# Reading a nanobody's interface with the toxin RelE2

The starting design is a 118-residue nanobody that rests its CDR1 and CDR3 loops against a largely helical face of RelE2, a toxin from Alphaproteobacteria.

The toxin: MNIKFSGRAEADLDAIHDYIARHNEAAAERVIQRILQAVAVLENFPLLGRDGSVDGTREFPIARLPYFVVYRIVDEAQLRVLTIMHTARQYPPS

The starting nanobody: EVQLVESGGGVVQPGRSLRLSCAASGFDISFYSMHWVRQAPGKGLEWIGNIGSDGSTNYNPSLKSLVTISRDDSTNTLYLQMNSLRAEDTAIYYCARALFATRRLNYWGKGTLVTVSS

In silico complex, binder last:
Amino acid sequence: MNIKFSGRAEADLDAIHDYIARHNEAAAERVIQRILQAVAVLENFPLLGRDGSVDGTREFPIARLPYFVVYRIVDEAQLRVLTIMHTARQYPPS
Amino acid sequence: EVQLVESGGGVVQPGRSLRLSCAASGFDISFYSMHWVRQAPGKGLEWIGNIGSDGSTNYNPSLKSLVTISRDDSTNTLYLQMNSLRAEDTAIYYCARALFATRRLNYWGKGTLVTVSS
């Protein structure tokens, strides 16, 4: 299964990186790598995420990080990451 | 630790071809936009091109007919193929990794010197 990031998900990754890197560049890199590793798990096991609160999406929490991946299984060959959310933020937005 | 190590530079005669490599470690290049940039002696940085996470390539229009960027995800390696080399292609060649949504280059290799001389 091939993974594709939406433009919003790419912007979310940059925002997460920049927020952490203000104080600790090495920590920012480690957090980004852990998010990408979690997404790579979904490539092999796309049904690990729960049914999402937005119809047609799934949600996969990232262990020991305050983030979850919102994604859609497009077909048997493609998974699309829609956004990466902080667990303390409201989702879906009101 | 994120590392980028360029190799394949050296002295080459005009008109020849050269392939540069960039070995990446500490991250998976398949998730990133990877870039080649060069700096000729006494000049500023010149962007050569990139390969995106989807495999799409973009090139500096002034170099487009002379260069090809590719990658091998299984070896985590970025490549730059340069053809019909000219004296003005003498430069230090760098590979670099961009942030995801922007073209800000946040990690750079140390570069490899290419000298085009008869």
């Amino acid at each position: 299964m091939n993974i594709k990031f939406s433009g919003r998900a790419e912007a979310d990754l940059d925002a997460i990186h920049d927020y952490i890197a203000r104080h600790n560049e090495a920590a920012a890199e480690r957090v980004i790598q852990r998010i990408l590793q979690a997404v790579a798990v979904l490539e092999n096991f796309p049904l690990l995420g729960r049914d999402g609160s937005v119809d047609g999406t799934r949600e996969f929490p990232i262990a020991r990080l305050p983030y979850f991946v919102v994604y859609r299984i497009v077909d048997e060959a493609q998974l699309r990451v829609l956004t990466i959310m902080h667990t303390a933020r409201q989702y879906p937005p009101s | 630790e994120v590392q980028l190590v360029e190799s394949g530079g050296g002295v080459v005669q005009p008109g020849r071809s050269l392939r540069l490599s960039c070995a990446a470690s500490g991250f998976d290049i398949s998730f990133y936009s990877m870039h080649w940039v060069r700096q000729a002696p006494g000049k500023g940085l010149e962007w050569i091109g990139n390969i995106g996470s989807d495999g799409s390539t973009n090139y500096n229009p002034s170099l487009k007919s002379l260069v090809t960027i590719s990658r091998d995800d299984s070896t985590n390696t970025l490549y730059l193929q340069m053809n019909s080399l000219r004296a003005e292609d003498t430069a230090i060649y760098y590979c670099a990794r961009a942030l995801f949504a922007t073209r800000r280059l946040n990690y750079w290799g140390k570069g490899t010197l290419v000298t085009v001389s008869s």

Residues are numbered sequentially along each chain, without an antibody scheme. Every structure and binding change here is a computed prediction, not a laboratory observation.

In CDR3, Phe100 lies against the toxin's Glu10, Leu13, Ile32 and Leu36, while the backbone of residues 100 to 102 hydrogen-bonds to toxin Asp14. Leu99 meets toxin His17, and Arg97 and Arg104 form salt bridges with toxin Glu29 and Asp18, respectively. In CDR1, Phe31 and Tyr32 both cover toxin Leu36.

All mutations are in the nanobody, and each mutant is built on the best design so far, the current lead.

## 1. Tyr107Arg

Would ordering Tyr107Arg give a better binder? Yes, it is predicted to bind better, and it becomes the current lead. Tyrosine only grazes the toxin's Glu25 and Glu29, whereas arginine forms salt bridges with both. A positive charge suits this acidic patch, though the gain may also come from removing tyrosine.

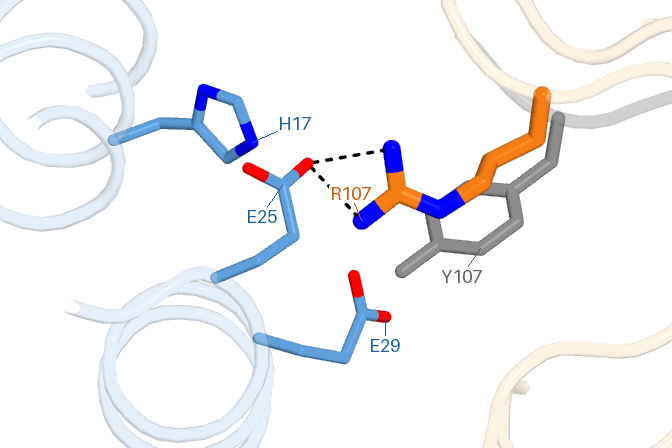
Tyr107Arg, with the old side chain gray, the new one orange, and toxin His17, Glu25 and Glu29 blue. Only one of the repeated predictions is pictured each time, with dashes for its possible hydrogen bonds; the description keeps to bonds found in a majority of the models.

## 2. Ala101His

What does Ala101His do to binding? Predicted binding is severely impaired. Alanine sits against the toxin's Glu10 and Ala11, but this mutant cannot be placed reliably, so there are no new contacts to explain the loss.

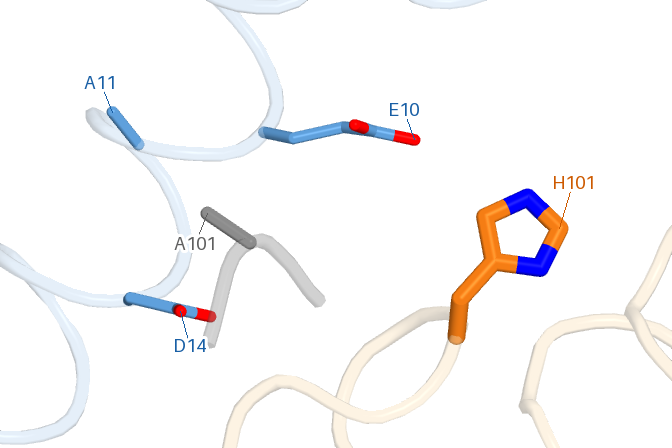
Ala101His, overlaid on the earlier pose, with toxin Glu10, Ala11 and Asp14.

## 3. Tyr32Phe

If Tyr32Phe is the only change, does binding stay the same? No, it is expected to decrease. Either ring leans on toxin Leu36, so these contacts leave the value of the hydroxyl unexplained.

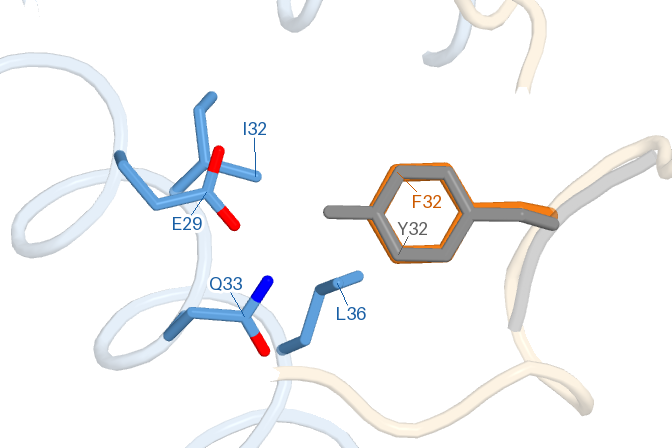
Tyr32Phe beside toxin Glu29, Ile32, Gln33 and Leu36.

## 4. Thr102Asp

Would Thr102Asp improve on the current lead? No, the prediction is a worse binder. The backbone hydrogen bond to toxin Asp14 disappears, and the new carboxylate lands near toxin Glu10. These costs probably outweigh a new salt bridge between nanobody Asp54 and toxin Lys4.

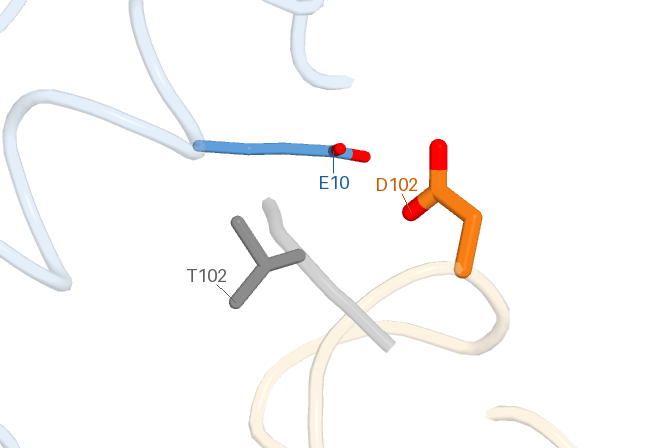
Thr102Asp near toxin Glu10, with the old nanobody overlaid on the new pose.

## 5. Leu99Lys and Phe100Trp

How do Leu99Lys and Phe100Trp together affect binding? Modelled binding improves, and both are carried forward. Position 99 trades its contact with toxin His17 for packing against toxin Asp14 and a salt bridge to Asp18, which nanobody Arg104 lets go. Tryptophan keeps the same partners as phenylalanine. Lysine suits its acidic neighbours, but this mutant alone cannot separate the two mutations.

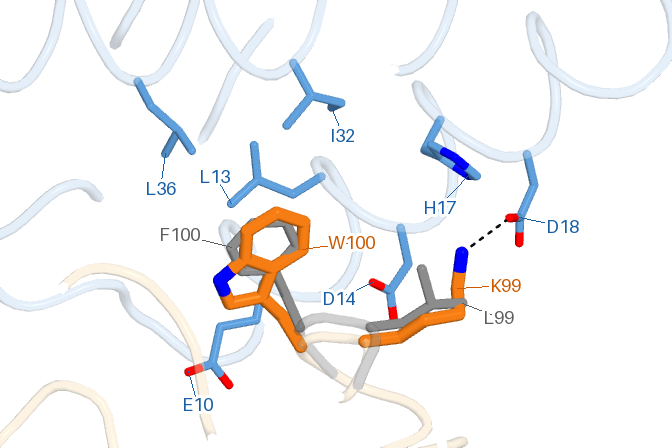
Leu99Lys and Phe100Trp among toxin Glu10, Leu13, Asp14, His17, Asp18, Ile32 and Leu36.

## 6. Gly26Tyr, Asp28Gln and Arg104Asn

Does binding hold steady with Gly26Tyr, Asp28Gln and Arg104Asn? No, it is predicted to fall. Position 26 loses faint contact with toxin Glu29 and Gln33, position 28 still just brushes Gln33, and position 104 has no lasting partner before or after. Such small differences do not identify a culprit.

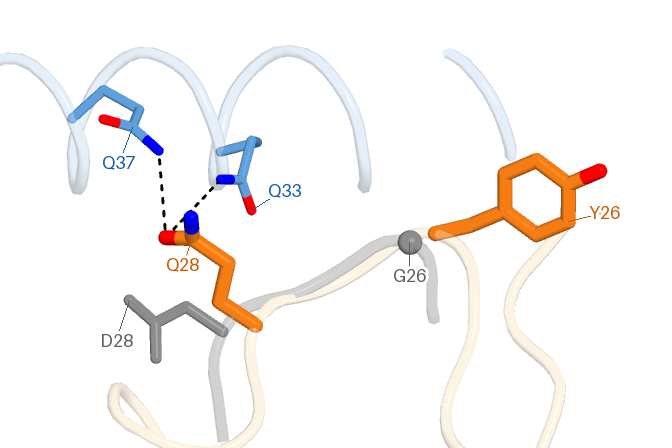
Gly26Tyr and Asp28Gln with toxin Gln33 and Gln37.

## 7. Thr102Glu

Would Thr102Glu make a better binder? No, it is computed to be far worse. The backbone still bonds to toxin Asp14, but the side chain brings negative charge close to toxin Asp18, and nanobody Tyr32 loses a hydrogen bond to toxin Gln33. Both acids tried here end up near a toxin acid, which suggests repulsion.

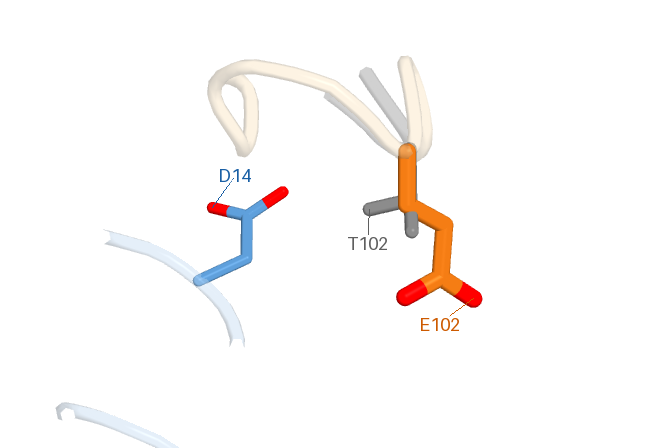
Thr102Glu next to toxin Asp14.

## 8. Lys99His

What happens to binding with Lys99His? The prediction is a steep drop, with no dependable pose. Lysine lies along toxin Asp14 and pairs with Asp18. Histidine, shorter and mostly neutral, is probably a poor partner for those acids.

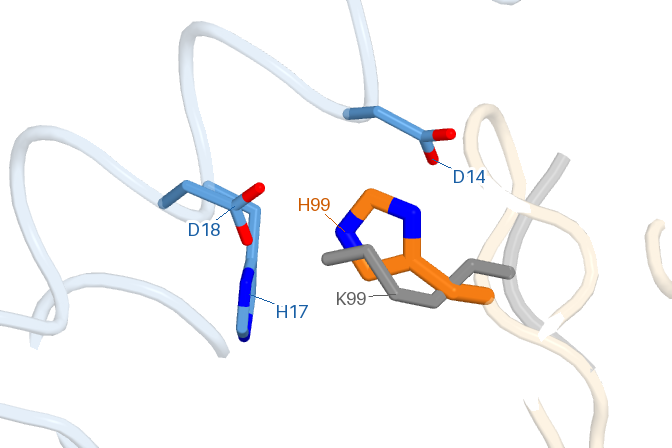
Lys99His, placed on the earlier pose, with toxin Asp14, His17 and Asp18.

## 9. Phe27Thr

With only Phe27Thr changed, is binding the same? No, modelled binding weakens. Phenylalanine hardly reaches the toxin, while threonine hydrogen-bonds to its Glu29. However, nanobody Tyr32 leaves toxin Gln33 and Leu36 for Glu29, and nanobody Phe31 loses toxin Phe5. Other small contacts appear, but the rearrangement suggests that Phe27 helps hold CDR1 in shape.

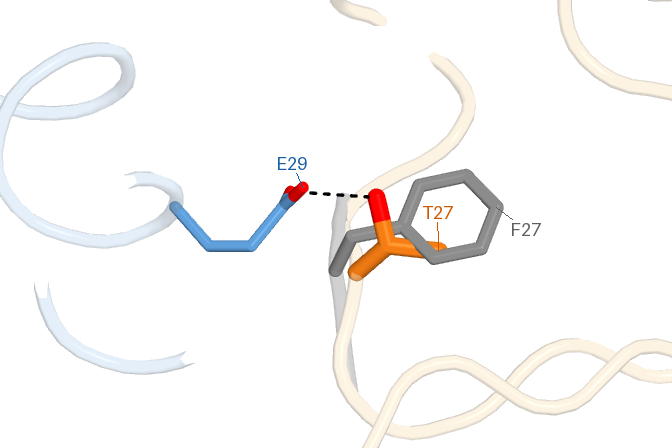
Phe27Thr and toxin Glu29, with the old nanobody superimposed on the new pose.

## 10. Phe31Met and Ala101Arg

Would ordering Phe31Met with Ala101Arg get us a better binder? No, a much worse one is predicted. In the current lead, Phe31 touches toxin Phe5 and Leu36, and Ala101 touches toxin Glu10 and Ala11. The mutant has no trustworthy placement, and either mutation could be responsible.

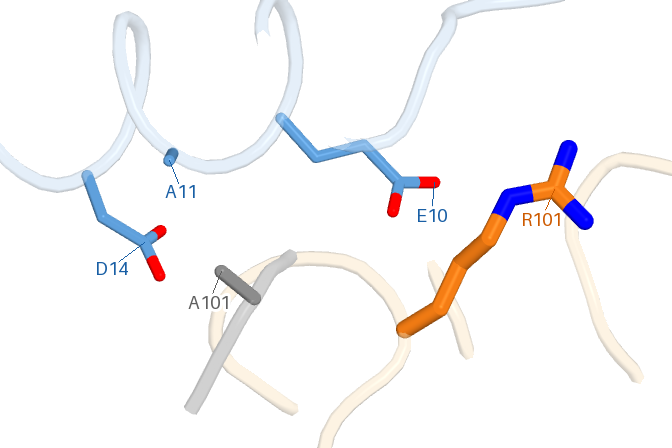
Ala101Arg, overlaid on the earlier pose, with toxin Glu10, Ala11 and Asp14.

## 11. Trp100Phe

How does binding respond to Trp100Phe? It is predicted to improve, making this the current lead. Phenylalanine keeps the toxin's Glu10, Leu13, Leu36 and Asp14 as partners and drops Ile32, so the contacts offer no clear reason. The reversal does isolate Leu99Lys, which now earns the credit for the gain in mutant 5.

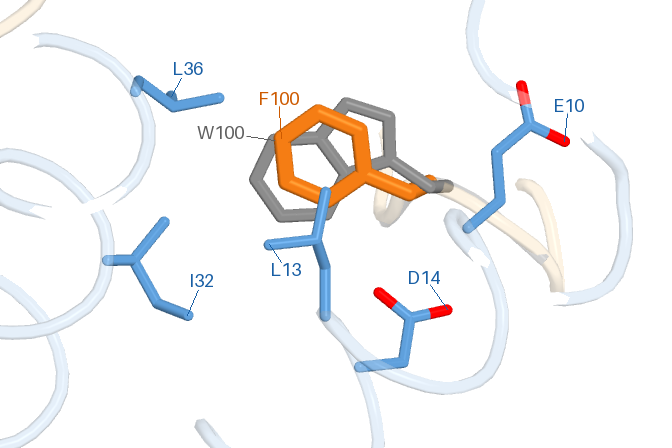
Trp100Phe among toxin Glu10, Leu13, Asp14, Ile32 and Leu36.

## 12. Arg107His

If Arg107His is the only difference, does binding remain the same? Yes, it is expected to stay about level, and Arg107 is kept. Histidine gives up the salt bridges to toxin Glu25 and Glu29 and merely skims Glu25. Those bridges therefore seem less important than they look.

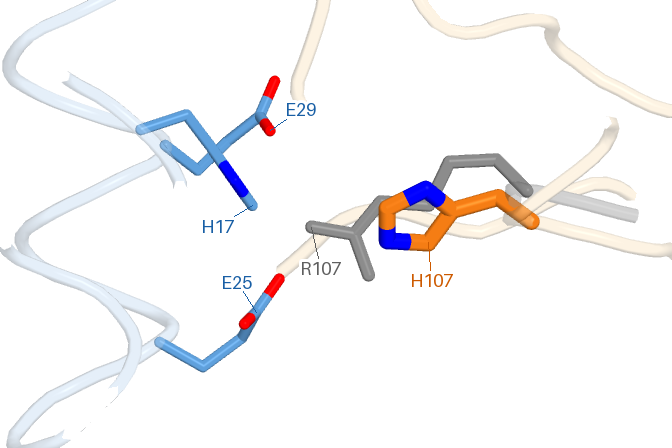
Arg107His beside toxin His17, Glu25 and Glu29.

## 13. Lys99Arg, Ala101His and Arg103Gly

Would Lys99Arg, Ala101His and Arg103Gly together give a better binder? Yes, according to the prediction, and all three enter the current lead. Arg99 forms salt bridges with both toxin Asp14 and Asp18, and hydrogen-bonds to the Asp14 backbone. His101 keeps alanine's contacts and adds toxin Gly7, through packing and a hydrogen bond to its backbone. Gly103 gives up only a glancing contact with toxin Glu10. In CDR1, Phe31 gains toxin Gln37 while Tyr32 loses its bond to Gln33.

Ala101His alone is strongly disfavored in mutant 2, so its effect appears to depend on its neighbours. Perhaps glycine's flexibility or arginine's anchoring lets the loop accommodate the ring, but no mutant separates these ideas.

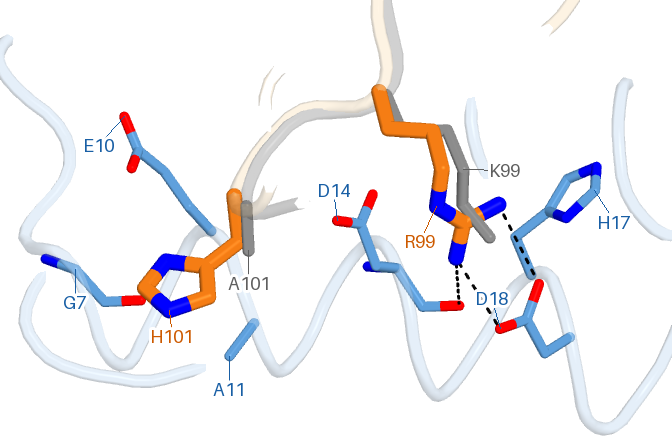
Lys99Arg and Ala101His with toxin Gly7, Glu10, Ala11, Asp14, His17 and Asp18.

## 14. Phe27Asp

What is the effect of Phe27Asp? Computed binding is badly impaired, and no convincing pose emerges. Phe27 only brushes toxin Glu29 and Gln33, so a second loss on replacing it with a small polar residue again suggests a role in supporting the loop.

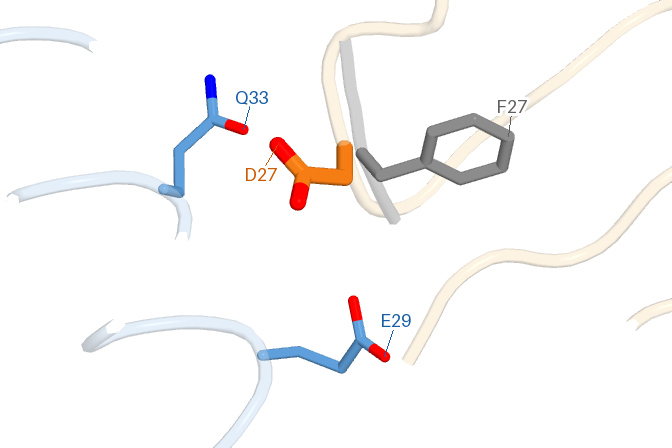
Phe27Asp, set onto the earlier pose, with toxin Glu29 and Gln33.

## 15. Arg99Phe and His101Ser

Do Arg99Phe and His101Ser leave binding unchanged? No, predicted binding falls sharply. Phe99 rests against toxin Asp14, His17 and Asp18 but cannot form salt bridges. Ser101 loses toxin Gly7, and nanobody Phe31 loses toxin Gln37. Covering acids with an uncharged ring is plausibly costly, although both mutations may contribute.

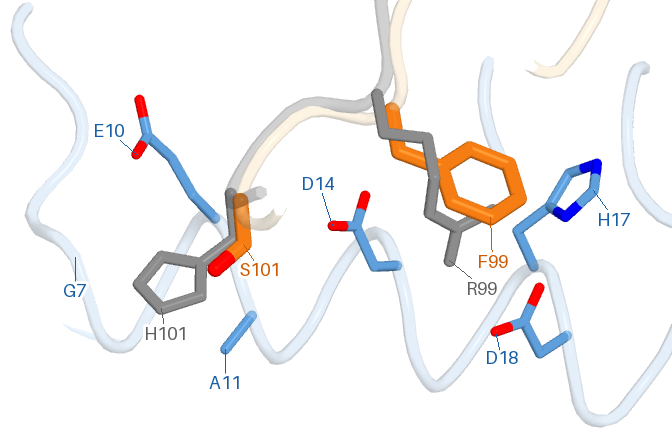
Arg99Phe and His101Ser with toxin Gly7, Glu10, Ala11, Asp14, His17 and Asp18.

## 16. Phe100His

Is Phe100His a better binder to order? No, it is modelled as far worse, without a reliable pose. Phenylalanine sits against the toxin's hydrophobic Leu13, Ile32 and Leu36, a surface likely ill suited to a smaller, polar ring.

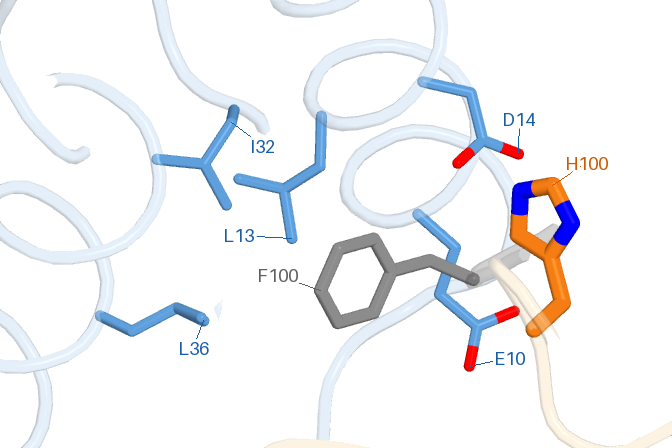
Phe100His, overlaid on the earlier pose, with toxin Glu10, Leu13, Asp14, Ile32 and Leu36.

## 17. Asp28Phe

How does binding fare with Asp28Phe? It is essentially unchanged in the prediction, so Asp28 stays. Aspartate scarcely meets toxin Gln33, while phenylalanine settles against toxin Gln37. Nanobody Tyr32 and Thr102 regain hydrogen bonds to toxin Gln33 and Asp14, but Arg99 loses its bond to the Asp14 backbone. The changes may simply cancel.

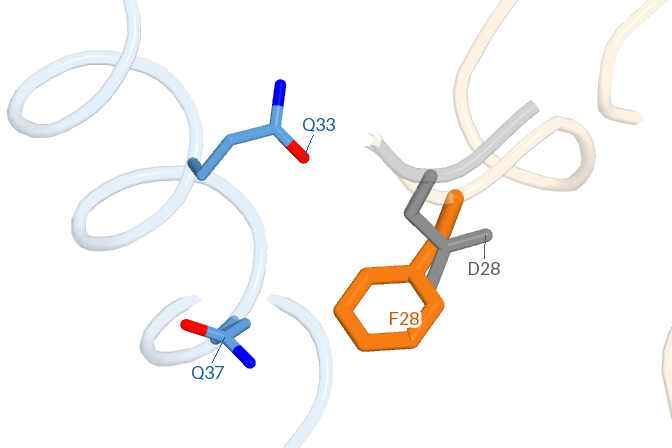
Asp28Phe beside toxin Gln33 and Gln37.

## 18. Phe100Val

If Phe100Val is the sole change, does binding stay put? No, a large decrease is predicted, and the mutant's position on the toxin is uncertain. Valine is hydrophobic but probably too short to span toxin Leu13, Ile32 and Leu36 as phenylalanine does.

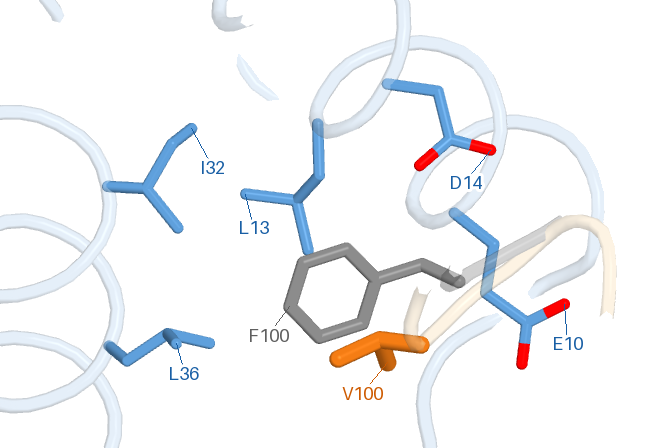
Phe100Val, placed on the earlier pose, with toxin Glu10, Leu13, Asp14, Ile32 and Leu36.

## What RelE2 wants from a binder

The best design overall is mutant 13, predicted to bind far better than the start. It differs from the starting nanobody by Leu99Arg, Ala101His, Arg103Gly and Tyr107Arg.

Its sequence: EVQLVESGGGVVQPGRSLRLSCAASGFDISFYSMHWVRQAPGKGLEWIGNIGSDGSTNYNPSLKSLVTISRDDSTNTLYLQMNSLRAEDTAIYYCARARFHTGRLNRWGKGTLVTVSS

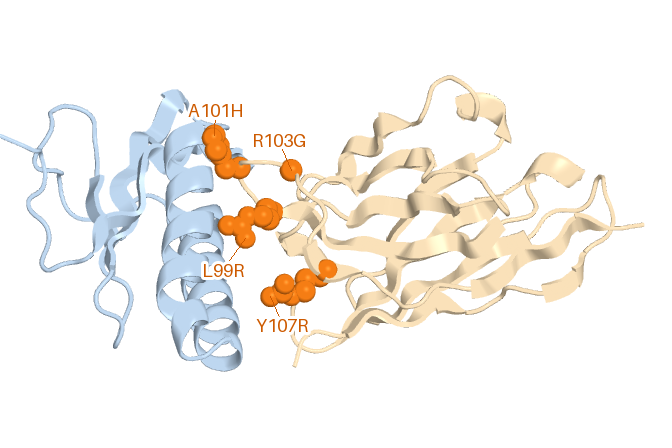
The final complex, with the toxin pale blue, the nanobody pale orange, and side chains that differ from the start as orange spheres.

The predictions favor a hydrophobic aromatic anchor with positive charge beside it. At nanobody position 100, phenylalanine suits the toxin's Leu13, Ile32 and Leu36 better than tryptophan, and far better than histidine or valine. Position 99 does best with lysine or arginine facing toxin Asp14 and Asp18, while the backbone of positions 100 and 101 also holds Asp14. Histidine at 101 reaches toxin Gly7, but is favored only in the company of Arg99 and Gly103.

Around that core, nanobody Phe31 and Tyr32 cover toxin Leu36, and Val2 and Arg97 meet toxin Glu29. Arginine at 107 is preferred to tyrosine, though histidine serves about as well.

The predictions argue against acids at 102 on this already acidic face, neutral rings at 99, and removing the hydroxyl of Tyr32. They also disfavor small polar replacements for Phe27, a residue that seems to matter despite hardly touching the toxin.